The target is a helix-turn-helix protein from Enterobacterales.

Target sequence: MSTTYSEKLRLIRIAEGLTQTQLRDLTGLGLSTIRNYETHLKEPGLKVVDKFLSIDLFQKYTLWLMTNRVAPEAGQIAPKGAEDLDDEGDNADAANQ

Starting binder sequence: SSDLSLLRGMQEDRRTARRMIRRARRRARRRRRRRALGLEDEEEEEEEDEEDEYVERLARRFLRTVDRILEAIRERYRRSQ

In silico complex, binder last:
Amino acid sequence: MSTTYSEKLRLIRIAEGLTQTQLRDLTGLGLSTIRNYETHLKEPGLKVVDKFLSIDLFQKYTLWLMTNRVAPEAGQIAPKGAEDLDDEGDNADAANQ
Amino acid sequence: SSDLSLLRGMQEDRRTARRMIRRARRRARRRRRRRALGLEDEEEEEEEDEEDEYVERLARRFLRTVDRILEAIRERYRRSQ
């Protein structure tokens, strides 16, 4: 399964411990815009991604968000829970834990 | 080992970002020329202008991030000498 920008953006919010309202206050995105992409009613467009990444707090996730790669030695990381976006883990647990 | 692989990846990302910027600017120039020649669809042009603006901003932000990573690698290498 491919990971959407909506799931990645949600993971960043959760990893930083932010509510949707706090994210609105930081980014200037509308609350309905945030709710819509996090519930998959509407995928985020380039305007949403641009406004998100304009925030200094989130710039450490830029490489991961754009490329799925990280460079921790240069301060570029993935948020906590990024491995949960990989289906292989779920399938590996199928029968018997 | 990992520094060389990271460097190659970042150089490719840099080229990609620069291509995105050039493409967005080329599209904008083409739209201006078509408008000057009377070959315009105003609604489509406005939508394309907005999209290209965000493409260029995202690409420039990505390029800045890549440049910071490259600088960090270079600084780390200098300290190891």

All structures and effects on binding described here are computed, so they are presumably reasonable guesses, but none is a measurement.

The first variant swaps the binder's Glu51 to Pro, Arg61 to Ala and Phe62 to Arg, and is predicted to be strongly deleterious. No reliable bound arrangement emerges. In the starting design, all three sit on the binder's second helix: Glu51 grazes the target's Leu46, Arg61 forms a salt bridge with its Asp50, and Phe62 rests on its Leu63, Met66 and Thr67. Proline disrupts helices, alanine cannot keep the bridge, and arginine brings charge to a largely nonpolar patch, so any of them could be responsible.

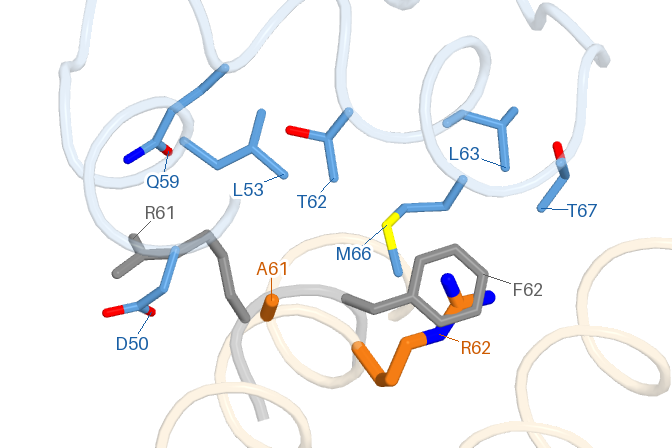
Phe62 to Arg and Arg61 to Ala, overlaid on the earlier pose near the target's Asp50, Leu63 and Met66, with old side chains gray, new ones orange and target residues blue. In every panel, a dashed line is a polar contact in that particular model; the text counts only contacts that most of the models share.

Swapping Arg57 to Asn, Arg61 to Thr and Ile69 to Leu is predicted to weaken binding. Asn57 hardly reaches the target's Asp50, and Thr61 loses the salt bridge and only brushes the target's Leu53. Leu69 trades the target's Ala71 for Leu63. The shorter polar side chains probably cover too little surface, though their effect cannot be separated from the leucine's.

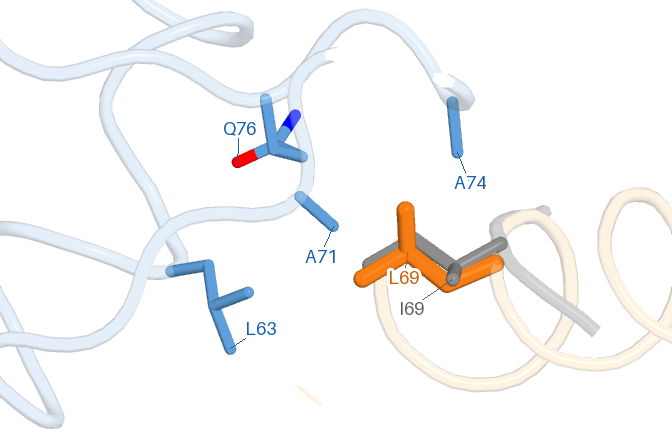
Ile69 to Leu, with the target's Leu63, Ala71, Ala74 and Gln76.

The single swap Phe62 to Tyr is predicted to be strongly beneficial. The ring stays against the target's Met66 and Thr67 but leaves Leu63. Elsewhere, the binder's Glu50 gains a salt bridge with the target's Lys47, while its Arg61 loses a hydrogen bond to the backbone of the target's Leu53. The added hydroxyl may suit this partly polar spot and reseat the helix, although no hydrogen bond to it appears. This becomes the best design so far.

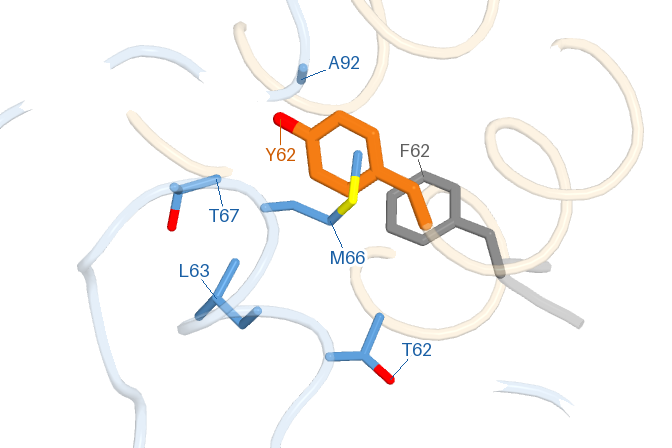
Phe62 to Tyr, with the target's Leu63, Met66 and Thr67.

With Tyr54 to Ala, Arg61 to Leu and Thr65 to Val, the design is predicted to bind more weakly. Ala54 and Val65 keep their predecessors' partners. Leu61 gives up the bridge to the target's Asp50 and lies against its Leu53, Gln59 and Thr62. The binder's Met10 also loses the target's Leu63, and its Ile69 loses the target's Gln76. Valine lacks threonine's hydroxyl, which might matter beside polar partners, but no swap is isolated here.

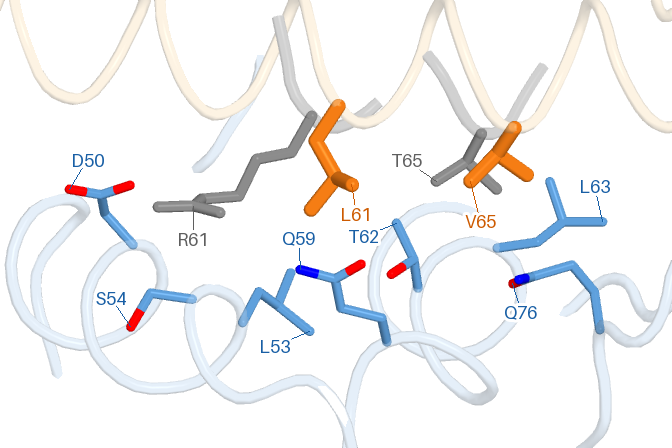
Arg61 to Leu and Thr65 to Val, with the target's Asp50, Leu53, Gln59, Thr62 and Gln76.

The next variant combines Asp13 to Gln, Met20 to Ser and Arg76 to Lys, with a large predicted loss of binding. Asp13, on the binder's first helix, forms a salt bridge with the target's Arg69, whereas neutral Gln13 settles against the target's Thr67. The other two positions make little or no contact before or after, so the broken charge pair is the likeliest cause.

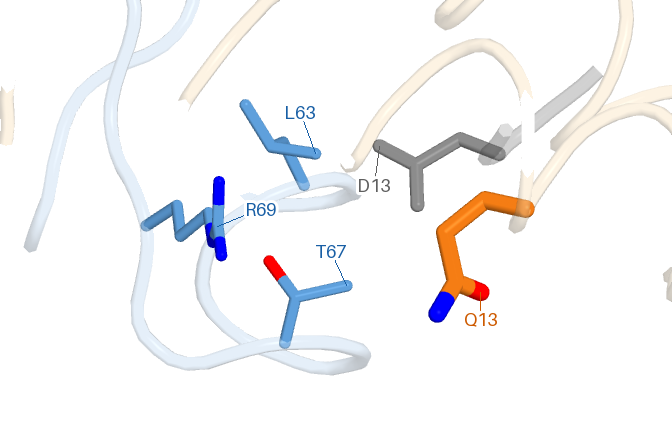
Asp13 to Gln, with the target's Leu63, Thr67 and Arg69.

Met10 to Gln, Met20 to Lys and Arg61 to Tyr together are predicted to be highly deleterious, and the binder's placement becomes uncertain. Glutamine puts a polar group where Met10 covers the target's Leu63, and tyrosine cannot reproduce the salt bridge with the target's Asp50. Both are plausible costs, while Met20 has no stable contact to lose.

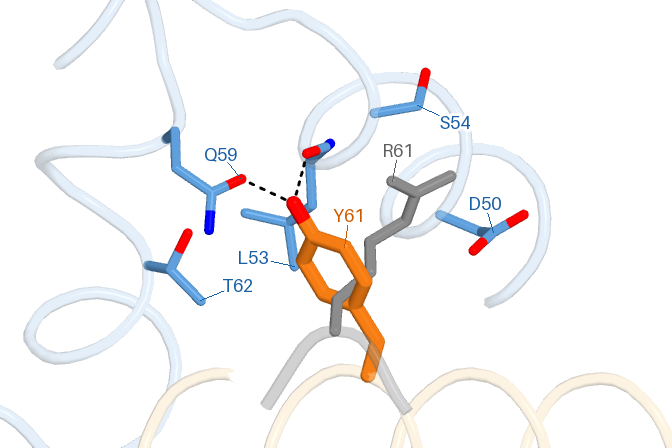
Arg61 to Tyr, with the target's Asp50, Leu53 and Thr62.

Leu58 to Phe, on its own, is predicted to make binding much weaker. Both side chains touch the target's Leu46, Val49, Asp50 and Met66, so a change of partners cannot explain it. A reasonable inference is that this mostly hydrophobic site has too little room for a rigid ring.

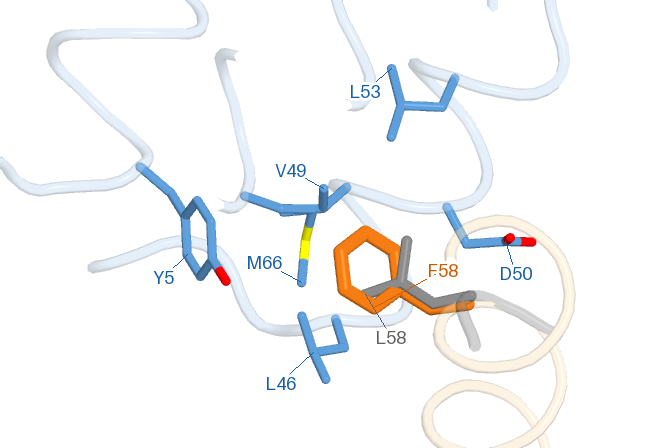
Leu58 to Phe, with the target's Leu46, Val49, Asp50 and Met66.

Pairing Leu6 to Glu with Asp13 to Val is also predicted to be strongly deleterious. Leu6 only skims the target's Glu73, but Glu6 places a negative charge close to that acid. Val13 moves against the target's Thr67 and cannot bridge to its Arg69. The variant thus adds a likely repulsion and removes an attraction, and either could dominate.

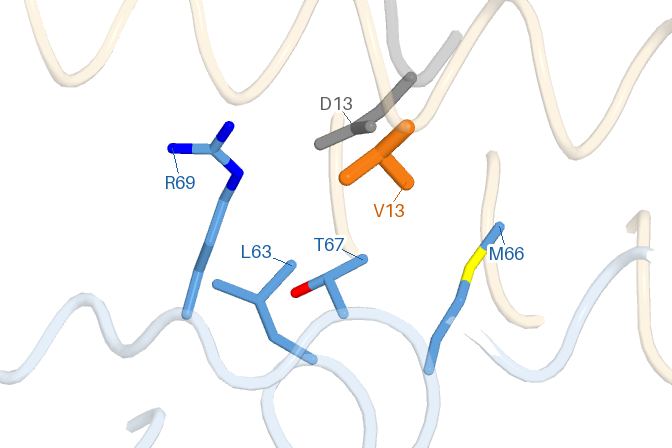
Asp13 to Val, with the target's Leu63, Thr67 and Arg69.

Changing only Arg61 to Asn gives a design predicted to bind far more weakly. Asparagine makes a hydrogen bond to the backbone of the target's Leu53, but loses the bridge to Asp50 and the packing against Leu53 and Ser54. The binder's Glu50 also parts from the target's Lys47. A short polar side chain apparently offers neither the charge nor the hydrocarbon surface that this position can use.

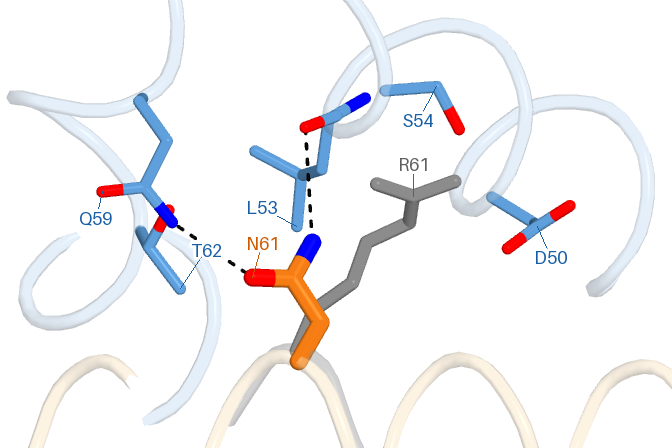
Arg61 to Asn, with the target's Asp50, Leu53 and Ser54.

For Arg57 to Met with Arg61 to Ile, the predicted effect is severely deleterious. No dependable complex is obtained. Both positive charges near the target's Asp50 disappear, although Arg57 is only just in contact. Isoleucine, which branches close to the backbone, may also fit poorly against the target's Leu53, but there are no new contacts to check this against.

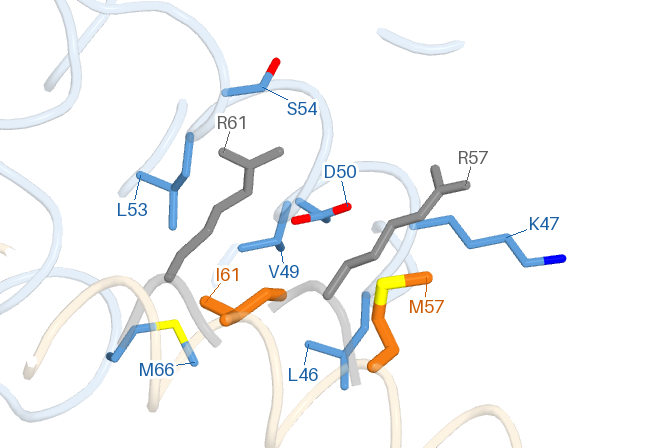
Arg61 to Ile and Arg57 to Met, with the target's Asp50, Leu53 and Ser54.

Arg23 to Gln is predicted to be neutral. Neither side chain holds a lasting contact with the target, and exchanging one polar, helix-friendly residue for another away from the interface seems to cost little. The swap is not kept.

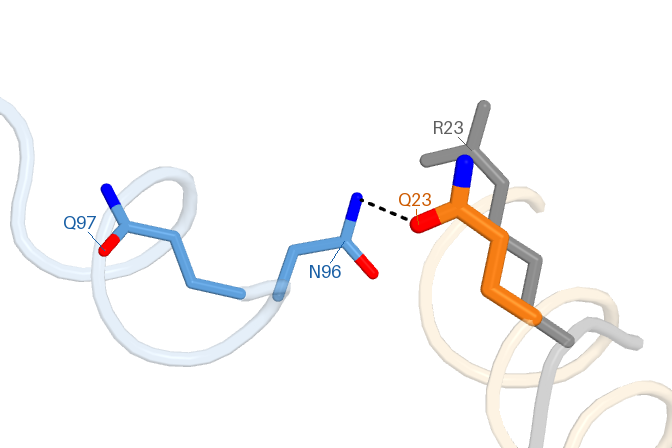
Arg23 to Gln, with the target's Asn96 and Gln97.

A variant with Arg57 to Met, Arg61 to Gln and Tyr62 to Phe is predicted to bind much more weakly. Its position on the target is again unresolved. It strips the same two charges from around the target's Asp50 and undoes the favorable tyrosine swap beside the target's Met66 and Thr67. These costs probably add up.

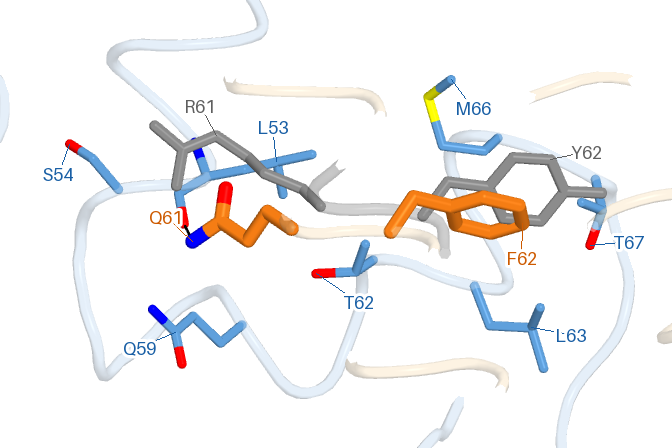
Arg61 to Gln and Tyr62 to Phe, with the target's Leu53, Met66 and Thr67.

Arg23 to Leu is predicted to be deleterious. Leucine makes no persistent contact either, and the binder's Arg61 even regains its hydrogen bond to the target's Leu53 backbone, so the contacts do not explain the loss. Since glutamine is tolerated, this position may simply prefer a polar residue.

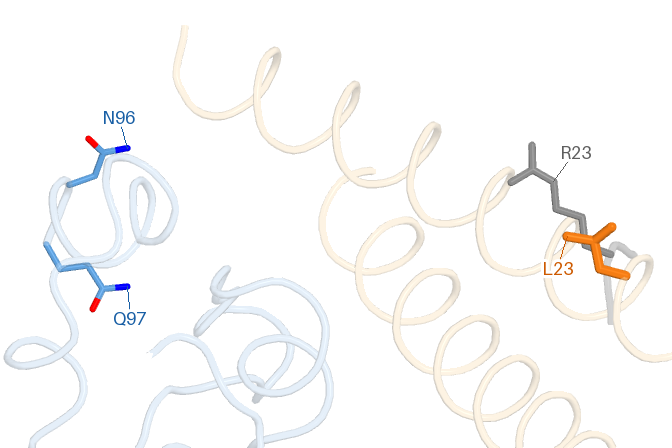
Arg23 to Leu, with the target's Asn96 and Gln97.

With Leu58 to Val and Ala72 to Val, the design is predicted to bind more tightly. Val58 keeps the target's Leu46, Val49, Asp50 and Met66 as partners, Val72 stays on the target's Ala74, and the binder's Tyr54 now reaches the target's Leu46. A smaller residue at 58 may let the helix sit closer, consistent with the phenylalanine result, or the larger one at 72 may cover more surface. Both swaps are carried forward into the best design so far.

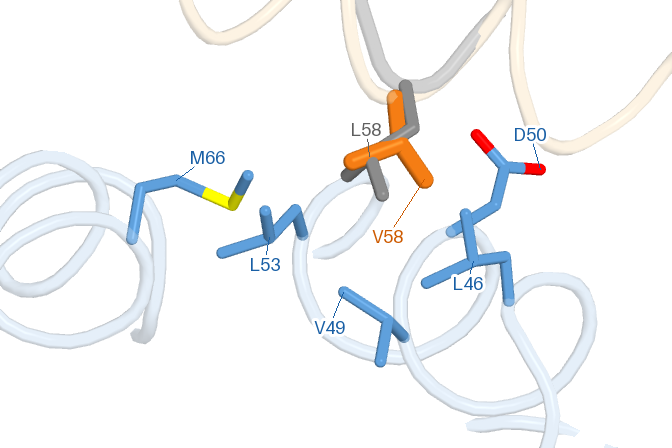
Leu58 to Val, with the target's Leu46, Val49, Asp50 and Met66.

Tyr54 to Ala with Arg76 to Leu leaves predicted binding essentially unchanged. Ala54 loses the target's Leu46 but keeps Lys47 and Asp50, and Leu76 touches the target's Glu73 without arginine's salt bridge. The binder's Glu51 gains contact with the target's Lys47, while its Arg61 exchanges the Asp50 bridge for a backbone hydrogen bond. Neither the ring at 54 nor the charge at 76 appears essential, and the swaps are not kept.

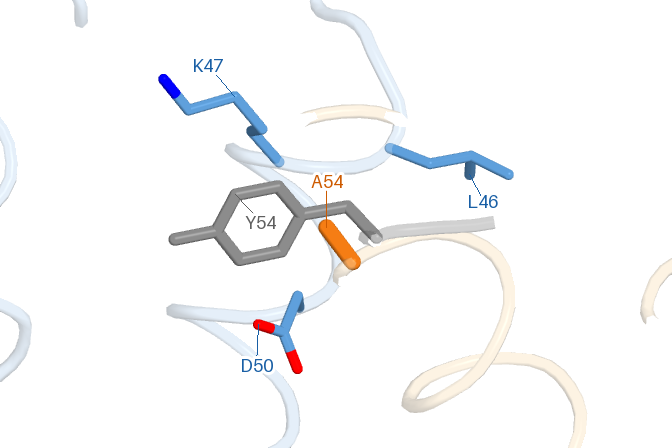
Tyr54 to Ala, with the target's Leu46, Lys47 and Asp50.

The combination of Asp13 to Leu, Met20 to Ala and Arg76 to Trp is predicted to be very deleterious. No convincing bound pose remains. The swaps remove salt bridges to the target's Arg69 and Glu73 and shorten a side chain that brushes its Met66. The Glu73 bridge has just proved dispensable in prediction, so suspicion falls on losing Asp13, though the bulky tryptophan could contribute.

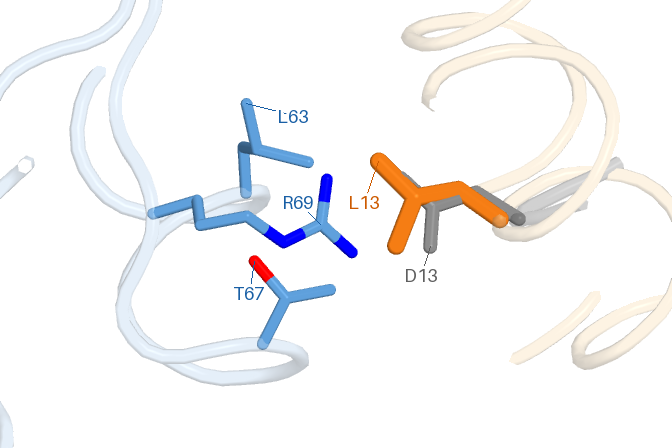
Asp13 to Leu, overlaid on the earlier pose, with the target's Leu63, Thr67 and Arg69.

Leu6 to Phe, Val55 to Ala and Thr65 to Asn are together predicted to be neutral. Phe6 reaches the target's Ala71, while Ala55 nearly loses the target's Leu46. Asn65 stays against the target's Thr62 and Gln76 and adds a hydrogen bond to the latter. Small gains and losses may cancel, and the best design so far stands.

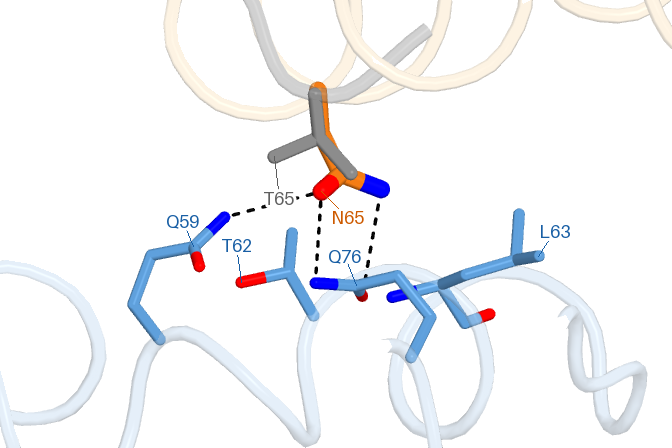
Thr65 to Asn, with the target's Thr62 and Gln76.

Weaker binding is predicted for Glu51 to Met, Tyr54 to His and Thr65 to Ile. Met51 just meets the target's Lys47, His54 trades the target's Leu46 for a hydrogen bond to Asp50, and Ile65 extends to the target's Gln59. The binder's Ile69 loses the target's Gln76, and its first helix picks up the target's tail. The contacts give no clear cause, but this is the second unfavorable variant with a nonpolar residue at 65.

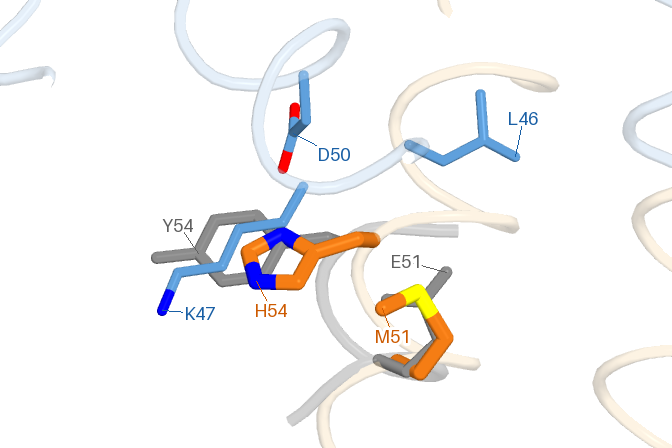
Tyr54 to His and Glu51 to Met, with the target's Leu46, Lys47 and Asp50.

Swapping Gly9 to Ala, Tyr54 to Ala and Arg61 to Leu is predicted to be beneficial. Ala9 rests against the target's Arg69, which glycine hardly touches, and alanine generally steadies a helix. Ala54 keeps the target's Lys47 and Asp50. Leu61 replaces the Asp50 bridge with a position against the target's Leu53, Gln59 and Thr62, and the binder's Arg57 bridges to Asp50 in this design. The swaps at 54 and 61 appeared earlier in an unfavorable variant, so context matters: here they accompany Ala9, Val58, Val72 and the original Thr65. All three are kept, though none can be credited alone.

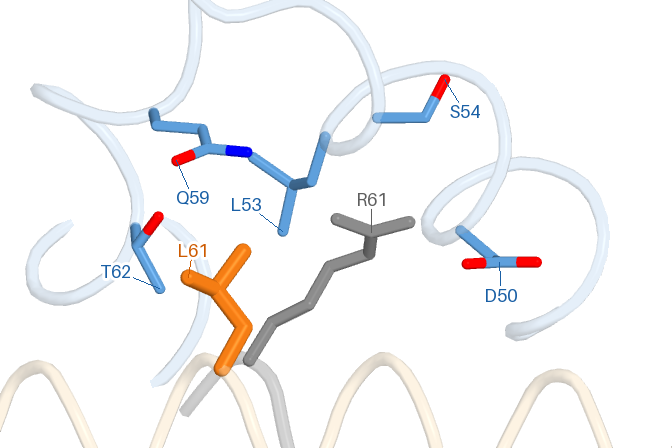
Arg61 to Leu, with the target's Asp50, Leu53, Gln59 and Thr62.

This design is the best overall. It differs from the start by Ala9, Ala54, Val58, Leu61, Tyr62 and Val72, has a confidently modelled interface, and is predicted to bind far more tightly.

Final binder sequence: SSDLSLLRAMQEDRRTARRMIRRARRRARRRRRRRALGLEDEEEEEEEDEEDEAVERVARLYLRTVDRILEVIRERYRRSQ

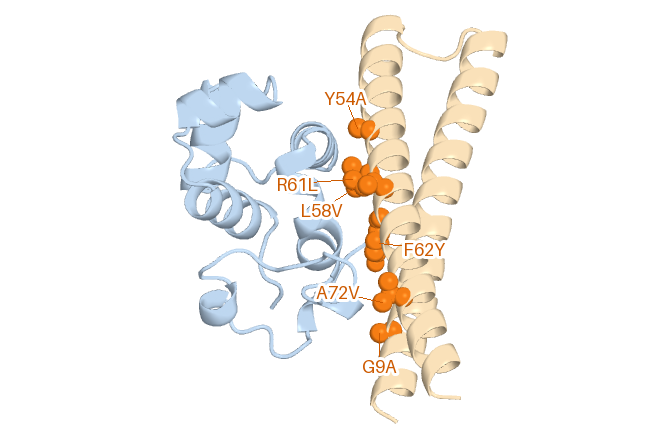
The whole final complex, with the target pale blue, the binder pale orange and side chains that differ from the start as orange spheres.

For this target, the predictions favor a closely fitted, mostly hydrophobic face on the binder's second helix. Position 58 suits a compact aliphatic residue against the target's Val49 and Met66, and position 62 prefers tyrosine to phenylalanine against its Met66 and Thr67. Position 61 needs enough reach to cover the target's Leu53, using arginine or, in the right context, leucine. The binder's Met10, Ile69 and Val72 extend the nonpolar contact over the target's Leu63, Ala71 and Ala74. A small polar residue seems safest at 65, and alanine fits at 9 and 54.

Around that face, the predictions favor complementary charges: the binder's Asp13 with the target's Arg69, its Glu50 with the target's Lys47, and an arginine at 57 or 61 near the target's Asp50. Every variant lacking Asp13 is predicted to be much worse, although each carries other swaps too. The predictions argue against a ring at 58, a short polar residue at 61 and leucine at 23, and less firmly against proline within the second helix or an acid at 6, beside the target's Glu73.